Biochemist: How does a small helical binder grip a surface where greasy side chains lie among acidic and basic ones? The target is a head-tail adaptor protein from Bacteroides thetaiotaomicron.

Target sequence: MVPRERITFEKETKGKNPNGSPRKSYDPIPGLSNVPAERRKAQPNIGDGLNAKEEFIDMKIVLWCRFHQKMMEAFRIAYNNQFYRIIDINRKYQDNSCLITCIKSDT

Starting minibinder: SLEDLSDFERDLLRDLTRFILRISRKAMKLSGNPRYLEIRKKARKAGKEGNLKEAKKIFRELSRVVEEDNQ

Predicted complex (target, then binder):
Amino acid sequence: MVPRERITFEKETKGKNPNGSPRKSYDPIPGLSNVPAERRKAQPNIGDGLNAKEEFIDMKIVLWCRFHQKMMEAFRIAYNNQFYRIIDINRKYQDNSCLITCIKSDT
Amino acid sequence: SLEDLSDFERDLLRDLTRFILRISRKAMKLSGNPRYLEIRKKARKAGKEGNLKEAKKIFRELSRVVEEDNQ
């Protein structure tokens, strides 16, 4: 049995530091915090052993969760103490779920 | 074009292009597969042109080529 994960969608808010330099902050989206999700393997049938392949696995994730109308590609995802930029959200209408493809972000 | 992209789309394009170029460089060094060279050329072009749709397409192509090299 695979344990369930939790993800949080966050909205970027741009502002300025007191010295005028750009500042970014991220706030959880109401209703999209601690969303039950499952990490899907990006390459389940691939024999792992190449450095590029293992780095690809660490940098790219695919998340499965229920689809929510408020989801936007402009949000970022907080998961497992890391932050991810959303590449796309693929909705499956049959069961109202979605697959979210993300890449790891430095912020 | 870059002028048509929102701020988040520009950030996404930059991050995605950097990701594609980083992974494809490492994969080319390890496998020698020349398809990574073509991926790199297309990614640089998409990044310069502000073509986010093409960058996403190249990202999916990169994923497929990496998977094929390891089968």
């Amino acid at each position: 049995m695979v344990p369930r994960e939790r993800i949080t969608f966050e909205k970027e808010t741009k502002g300025k530091n007191p010295n005028g330099s750009p500042r970014k902050s991220y706030d959880p989206i109401p209703g999209l915090s601690n969303v039950p999700a499952e990490r899907r393997k990006a390459q389940p049938n691939i024999g792992d052993g190449l450095n590029a392949k293992e780095e690809f696995i660490d940098m790219k994730i695919v998340l499965w969760c229920r689809f929510h109308q408020k989801m936007m590609e402009a949000f970022r995802i907080a998961y497992n103490n890391q932050f991810y930029r959303i590449i796309d959200i693929n909705r499956k209408y049959q069961d109202n779920s979605c697959l979210i493809t993300c890449i790891k972000s430095d912020t | 074009s870059l002028e048509d992209l929102s701020d988040f789309e520009r950030d996404l394009l930059r991050d995605l292009t950097r990701f594609i170029l980083r992974i494809s460089r490492k994969a080319m060094k390890l496998s020698g597969n020349p398809r990574y060279l073509e991926i790199r050329k297309k990614a640089r072009k998409a990044g310069k042109e502000g073509n986010l749709k093409e960058a996403k397409k190249i990202f999916r192509e990169l994923s497929r080529v990496v998977e094929e090299d390891n089968q």

Structural biologist: It must cover the hydrophobic patches while accommodating the charges. Every structure and outcome here is computed, with no affinity measured. Mutations are always in the binder, and each mutant is compared with the baseline, the best design so far.

Biochemist: What about histidine in place of Phe8 and glutamine in place of Asp11, in helix 1, with aspartate in place of Ser63 in helix 3?

Structural biologist: That mutant badly underperforms in silico, with no reliable pose. Originally Phe8 touches target Ala74, Asp11 pairs with target Lys24, and Ser63 hydrogen-bonds to target Lys60. Blame cannot be apportioned.

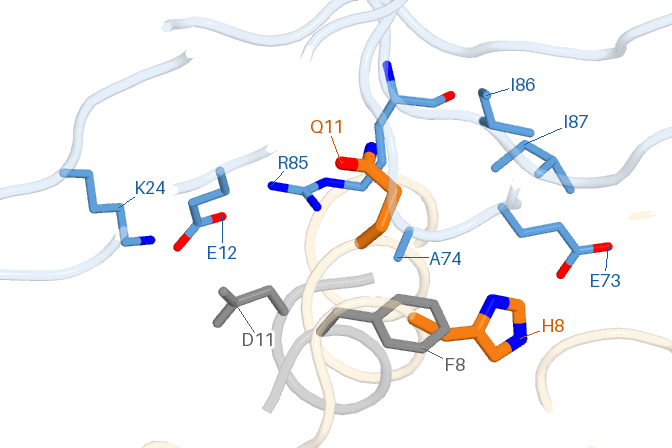
Positions 8 and 11 change to histidine and glutamine near target Lys24 and Ala74, with old side chains gray, new ones orange and target residues blue. Here and below, any dashes link polar atoms that lie close in one sampled model; the text counts only contacts that most of the models share.

Biochemist: Leucine in place of Phe19, valine in place of Ala27, and leucine in place of helix 3's Lys56?

Structural biologist: Binding is far less likely, by the model, and the placement is uncertain. The mutant gives up a ring against target Phe56, Met59 and Ile103, and a salt bridge to target Glu73.

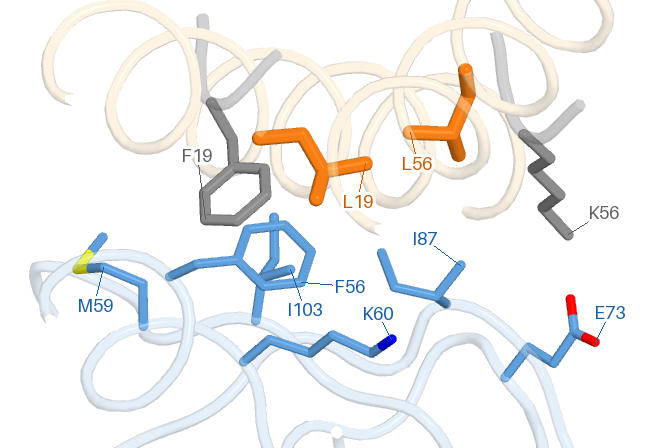
Leucines at 19 and 56, near target Met59 and Glu73.

Biochemist: Just glutamate in place of Lys56?

Structural biologist: It is predicted to be very harmful, leaving no convincing pose. Lysine pairs with target Glu73 and hydrogen-bonds to the target's Ile87 backbone. Glutamate cannot donate that bond and probably repels Glu73.

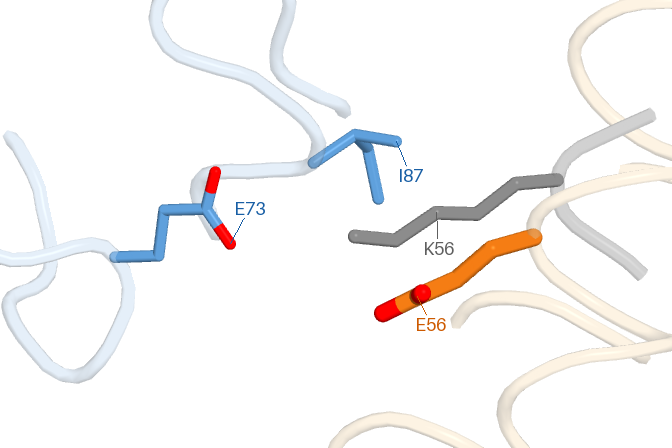
Glutamate at 56, near target Glu73 and Ile87.

Biochemist: Histidine in place of Phe8, tyrosine in place of Phe19, and lysine in place of Leu30, all in helix 1?

Structural biologist: This is a far better predicted binder and becomes the baseline. The pose shifts. His8 keeps touching target Ala74 and adds hydrogen bonds, impossible for a phenyl ring, to the backbone there and at target Glu73. Tyr19 lies against target Met59 and Lys60, while Lys30 leaves leucine's contacts with target Asn51 and Ala52. The credit belongs to the set.

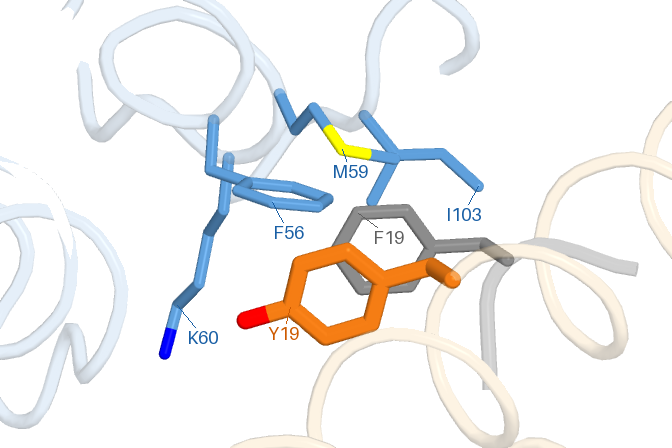
Tyrosine at 19, near target Phe56, Met59 and Lys60.

Biochemist: Asparagine in place of His8, histidine in place of Asp11, and isoleucine in place of Arg22?

Structural biologist: Together they are predicted to be harmless, without gain, so the baseline stays. Asn8 trades the backbone bonds for one to target Arg85, His11 touches that arginine without aspartate's salt bridges, and Ile22 keeps contact with target Phe56.

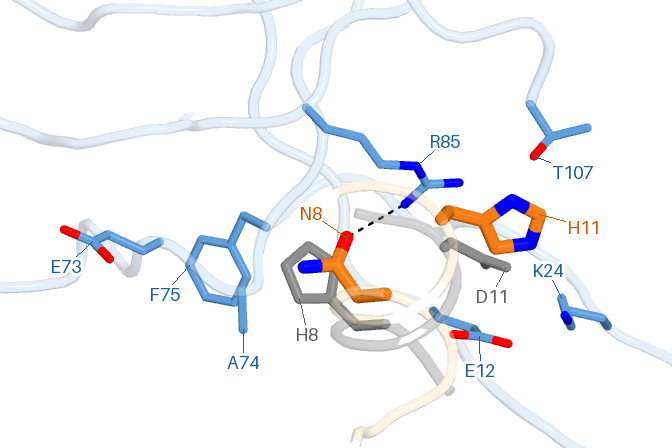
Asparagine at 8 and histidine at 11, near target Ala74 and Arg85.

Biochemist: Glutamine in place of Arg22, alanine in place of Lys56, and lysine in place of Glu67?

Structural biologist: These are expected to hurt greatly, and no pose is dependable. Losing the bridge to target Glu73 is a plausible cause, though not isolated here.

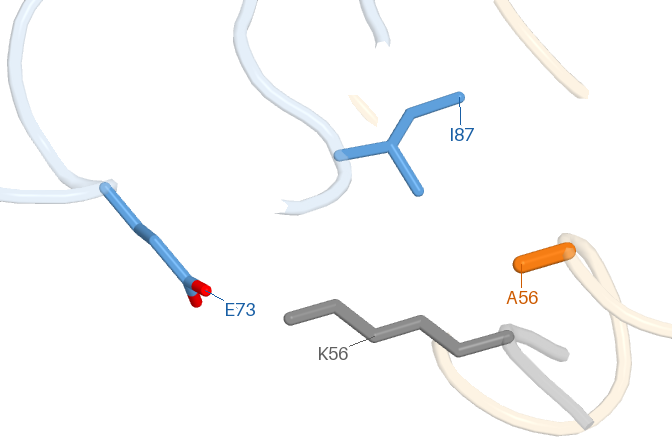
Alanine at 56, near target Glu73 and Ile87.

Biochemist: Tryptophan in place of Leu16, isoleucine in place of Tyr19, and leucine in place of Ala27?

Structural biologist: The result is a much poorer predicted binder, in a shifted pose. Trp16 keeps leucine's partners, target Ile87 and Ile103, but Ile19 leaves target Met59 and Lys60, and Leu27 moves from target Ile46 to Phe56. Extra bulk may displace helix 1.

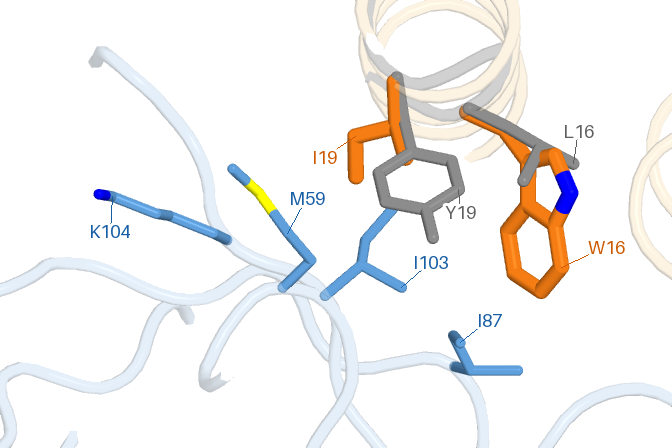
Isoleucine at 19 and tryptophan at 16, near target Met59, Ile87 and Ile103.

Biochemist: Glutamate in place of His8, tyrosine in place of Phe59, and isoleucine in place of Val66?

Structural biologist: The mutant underperforms heavily in silico. Glu8 loses the backbone bonds and approaches target Glu12, a like charge. In helix 3, Tyr59 hydrogen-bonds to target Lys60 but abandons target Thr101 and Ile103, while Ile66 keeps valine's contacts.

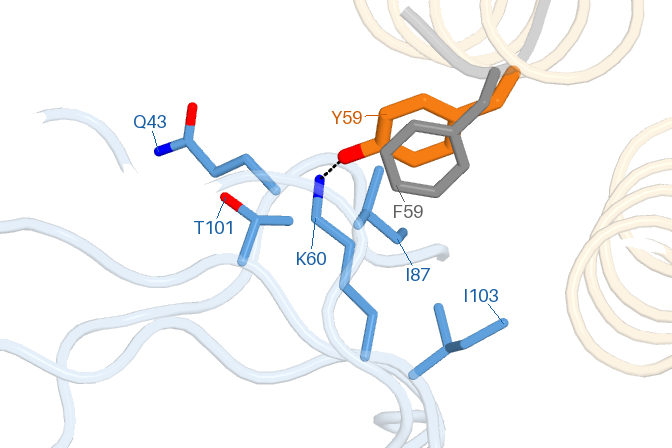
Tyrosine at 59, near target Lys60, Thr101 and Ile103.

Biochemist: Aspartate in place of His8, glutamate in place of Asp11, and phenylalanine in place of Tyr19?

Structural biologist: By the model, it is much less likely to bind, with no trustworthy pose. Another acid near target Glu12, replacing histidine's hydrogen bonds, may contribute.

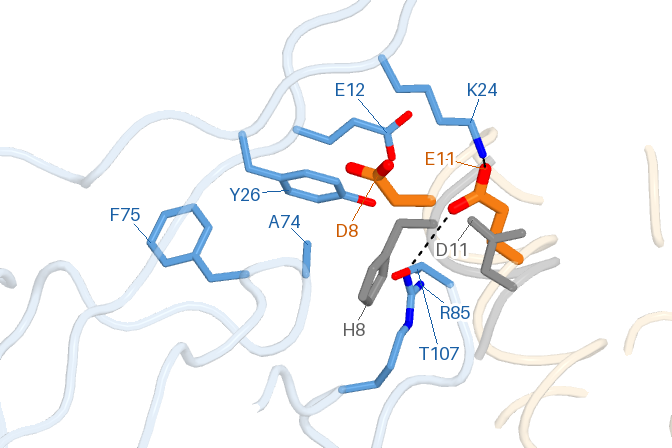
Glutamate at 11 and aspartate at 8, near target Glu12 and Lys24.

Biochemist: Lysine in place of Ala27, alone?

Structural biologist: That is expected to hurt. Alanine rests against target Ile46, whereas lysine only grazes target Gly47. Neighbouring binder Lys26 also loses target Leu50 and Phe56, suggesting disturbed local packing.

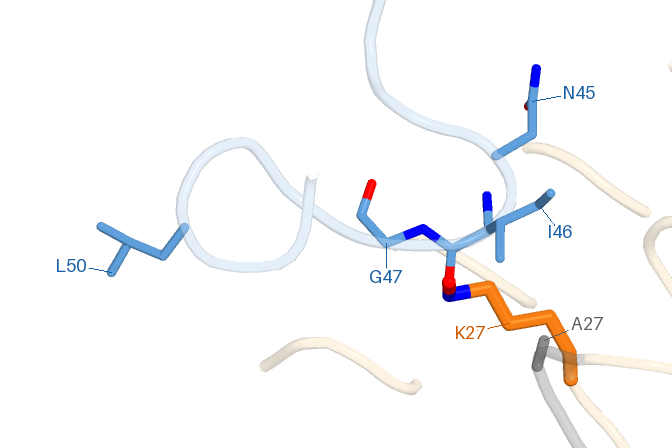
Lysine at 27, near target Ile46 and Gly47.

Biochemist: Tryptophan in place of Asp15, glutamate in place of Lys30, and isoleucine in place of Val66?

Structural biologist: They are predicted to be highly harmful. Trp15 forfeits a salt bridge to target Arg85 and merely brushes target Asp106. The pose shifts, with Glu30 reaching target Ala52 and Ile66 leaving target Pro44 and Ile46.

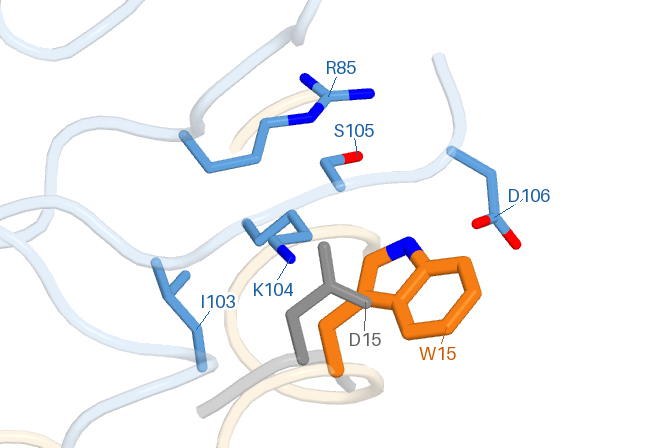
Tryptophan at 15, near target Arg85 and Asp106.

Biochemist: Tryptophan in place of both Asp11 and Leu12, with methionine in place of Asp15?

Structural biologist: This is a far poorer predicted binder, with no clear pose. All three original residues meet target Arg85, and bulky, uncharged replacements probably suit that polar spot badly.

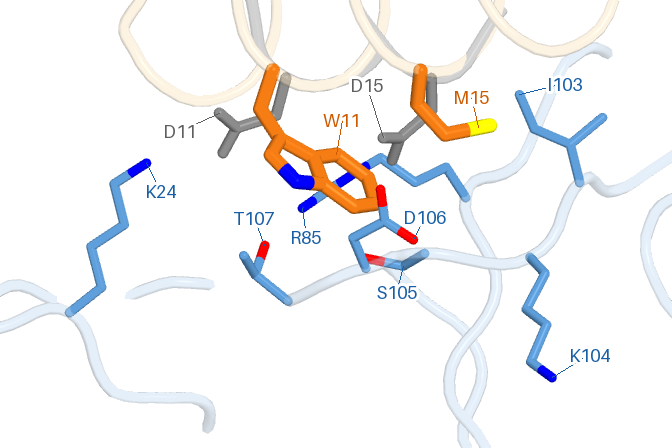
Tryptophan at 11 and methionine at 15, near target Lys24 and Arg85.

Biochemist: Glycine in place of Phe59, alanine in place of Ser63, and glutamate in place of Arg64?

Structural biologist: It underperforms in silico. Glycine removes the ring covering target Lys60, Ile87, Thr101 and Ile103, and alanine cannot hydrogen-bond to that lysine. Position 64 has no lasting contact either way.

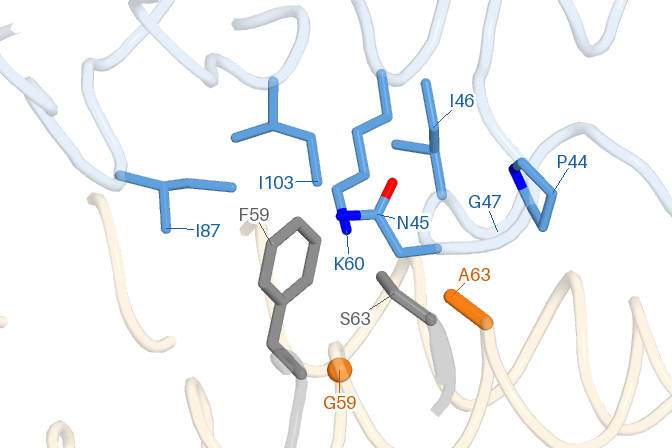
Glycine at 59 and alanine at 63, near target Lys60, Ile87 and Ile103.

Biochemist: Proline in place of Leu16, lysine in place of Arg18, and serine in place of Lys30?

Structural biologist: Predicted binding becomes far less likely, and no pose is credible. Proline may kink helix 1 where leucine meets target Ile87 and Ile103, though Arg18's bridge to target Asp106 is also at stake.

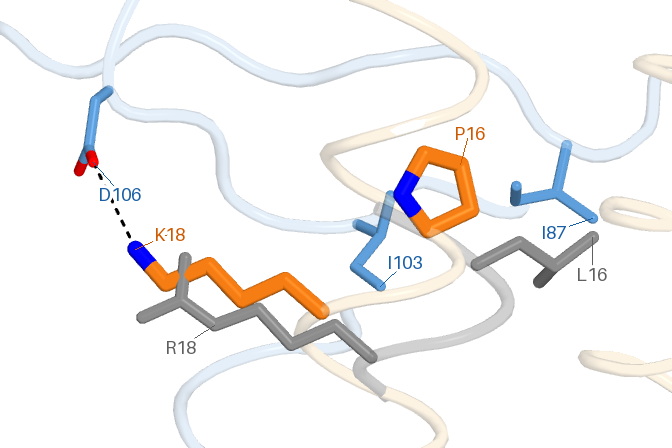
Proline at 16 and lysine at 18, near target Ile87 and Asp106.

Biochemist: Only lysine in place of Glu67?

Structural biologist: That is predicted to be harmless but no improvement, so it is not kept. Either side chain leans on target Pro44, where charge seems unimportant.

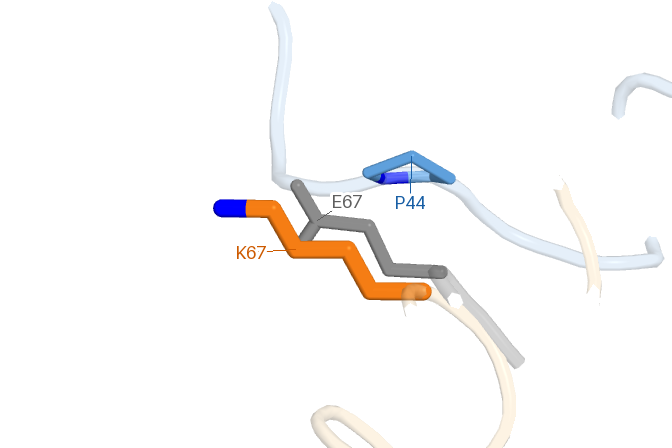
Lysine at 67, near target Pro44.

Biochemist: Only aspartate in place of Ser63?

Structural biologist: It outperforms the baseline in silico and replaces it. The hydrogen bond to target Lys60 becomes a salt bridge, which probably explains the gain. The first mutant also carried it, so its companions or background presumably mattered there.

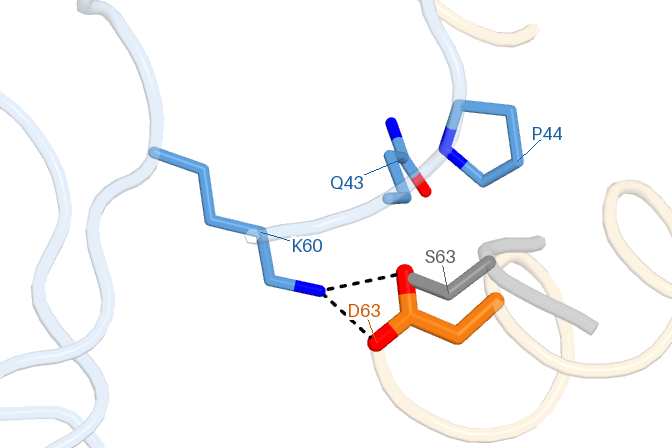
Aspartate at 63, near target Pro44 and Lys60.

Biochemist: Serine in place of both Arg14 and Tyr19, with tyrosine in place of Lys56?

Structural biologist: The combination is expected to hurt severely, and the pose is unresolved. Removing Arg14 could ease repulsion from target Arg85, but the ring on target Met59 and the bridge to target Glu73 go too.

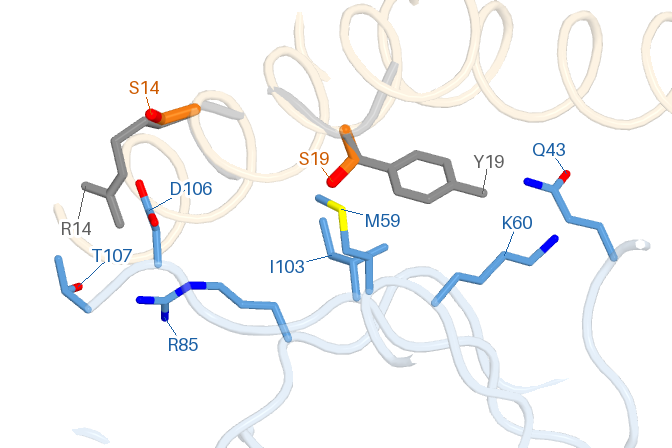
Serines at 19 and 14, near target Met59 and Arg85.

Biochemist: Glutamine in place of Asp11, lysine in place of Ala27, and valine in place of Ala43?

Structural biologist: This mutant is more likely to bind, by the model, and becomes the baseline. Gln11 stays against target Arg85, giving up salt bridges but escaping repulsion from target Glu12. Lys27, unfavorable alone earlier, now touches target Ile46 and hydrogen-bonds to its backbone. Val43, in helix 2, makes no persistent target contact. No single mutation can claim the gain.

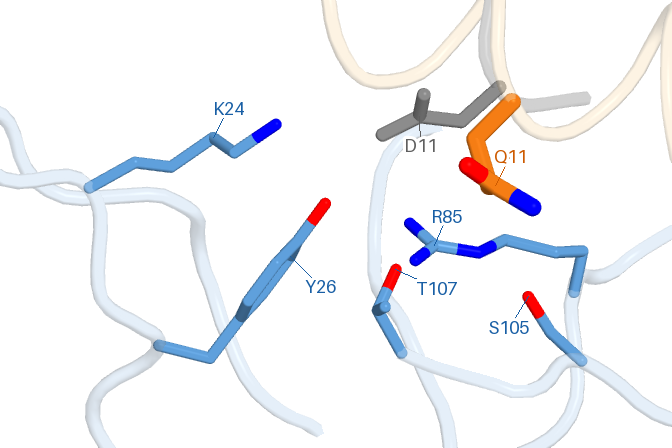
Glutamine at 11, near target Lys24 and Arg85.

Biochemist: Which design comes out best?

Structural biologist: That one, a far better predicted binder than the start, with a confidently modelled interface. It carries His8, Gln11, Tyr19, Lys27, Lys30, Val43 and Asp63.

Final sequence: SLEDLSDHERQLLRDLTRYILRISRKKMKKSGNPRYLEIRKKVRKAGKEGNLKEAKKIFRELDRVVEEDNQ

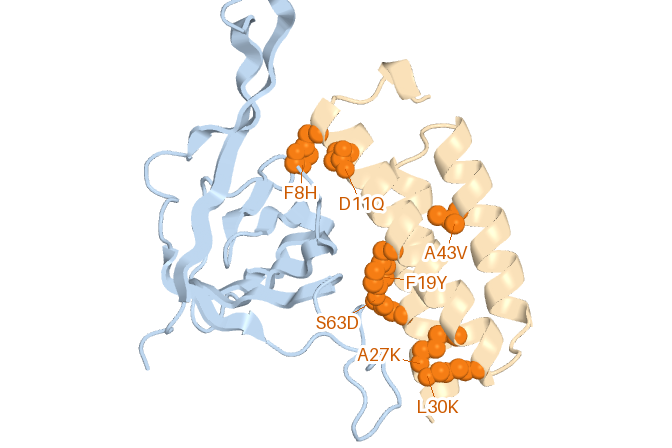
The final complex, with the target pale blue, the binder pale orange and side chains differing from the start as orange spheres.

Biochemist: What does this target want from a binder?

Structural biologist: The predictions favor a hydrophobic centre, with binder Leu16 and Phe59 on target Ile87 and an aromatic residue at 19 against target Met59 and Ile103. Around it they favor matched charges, most clearly binder Lys56 for target Glu73 and binder Asp63 for target Lys60. Near target Ala74 and Arg85, hydrogen-bonding side chains such as binder His8 and Gln11 appear to fit, though the evidence comes from combinations.

They argue against replacing Lys56 and, less directly, against an acid at 8, tryptophans around target Arg85, proline within helix 1 or stripping away the central rings. Lysine at 27 is favored only in context.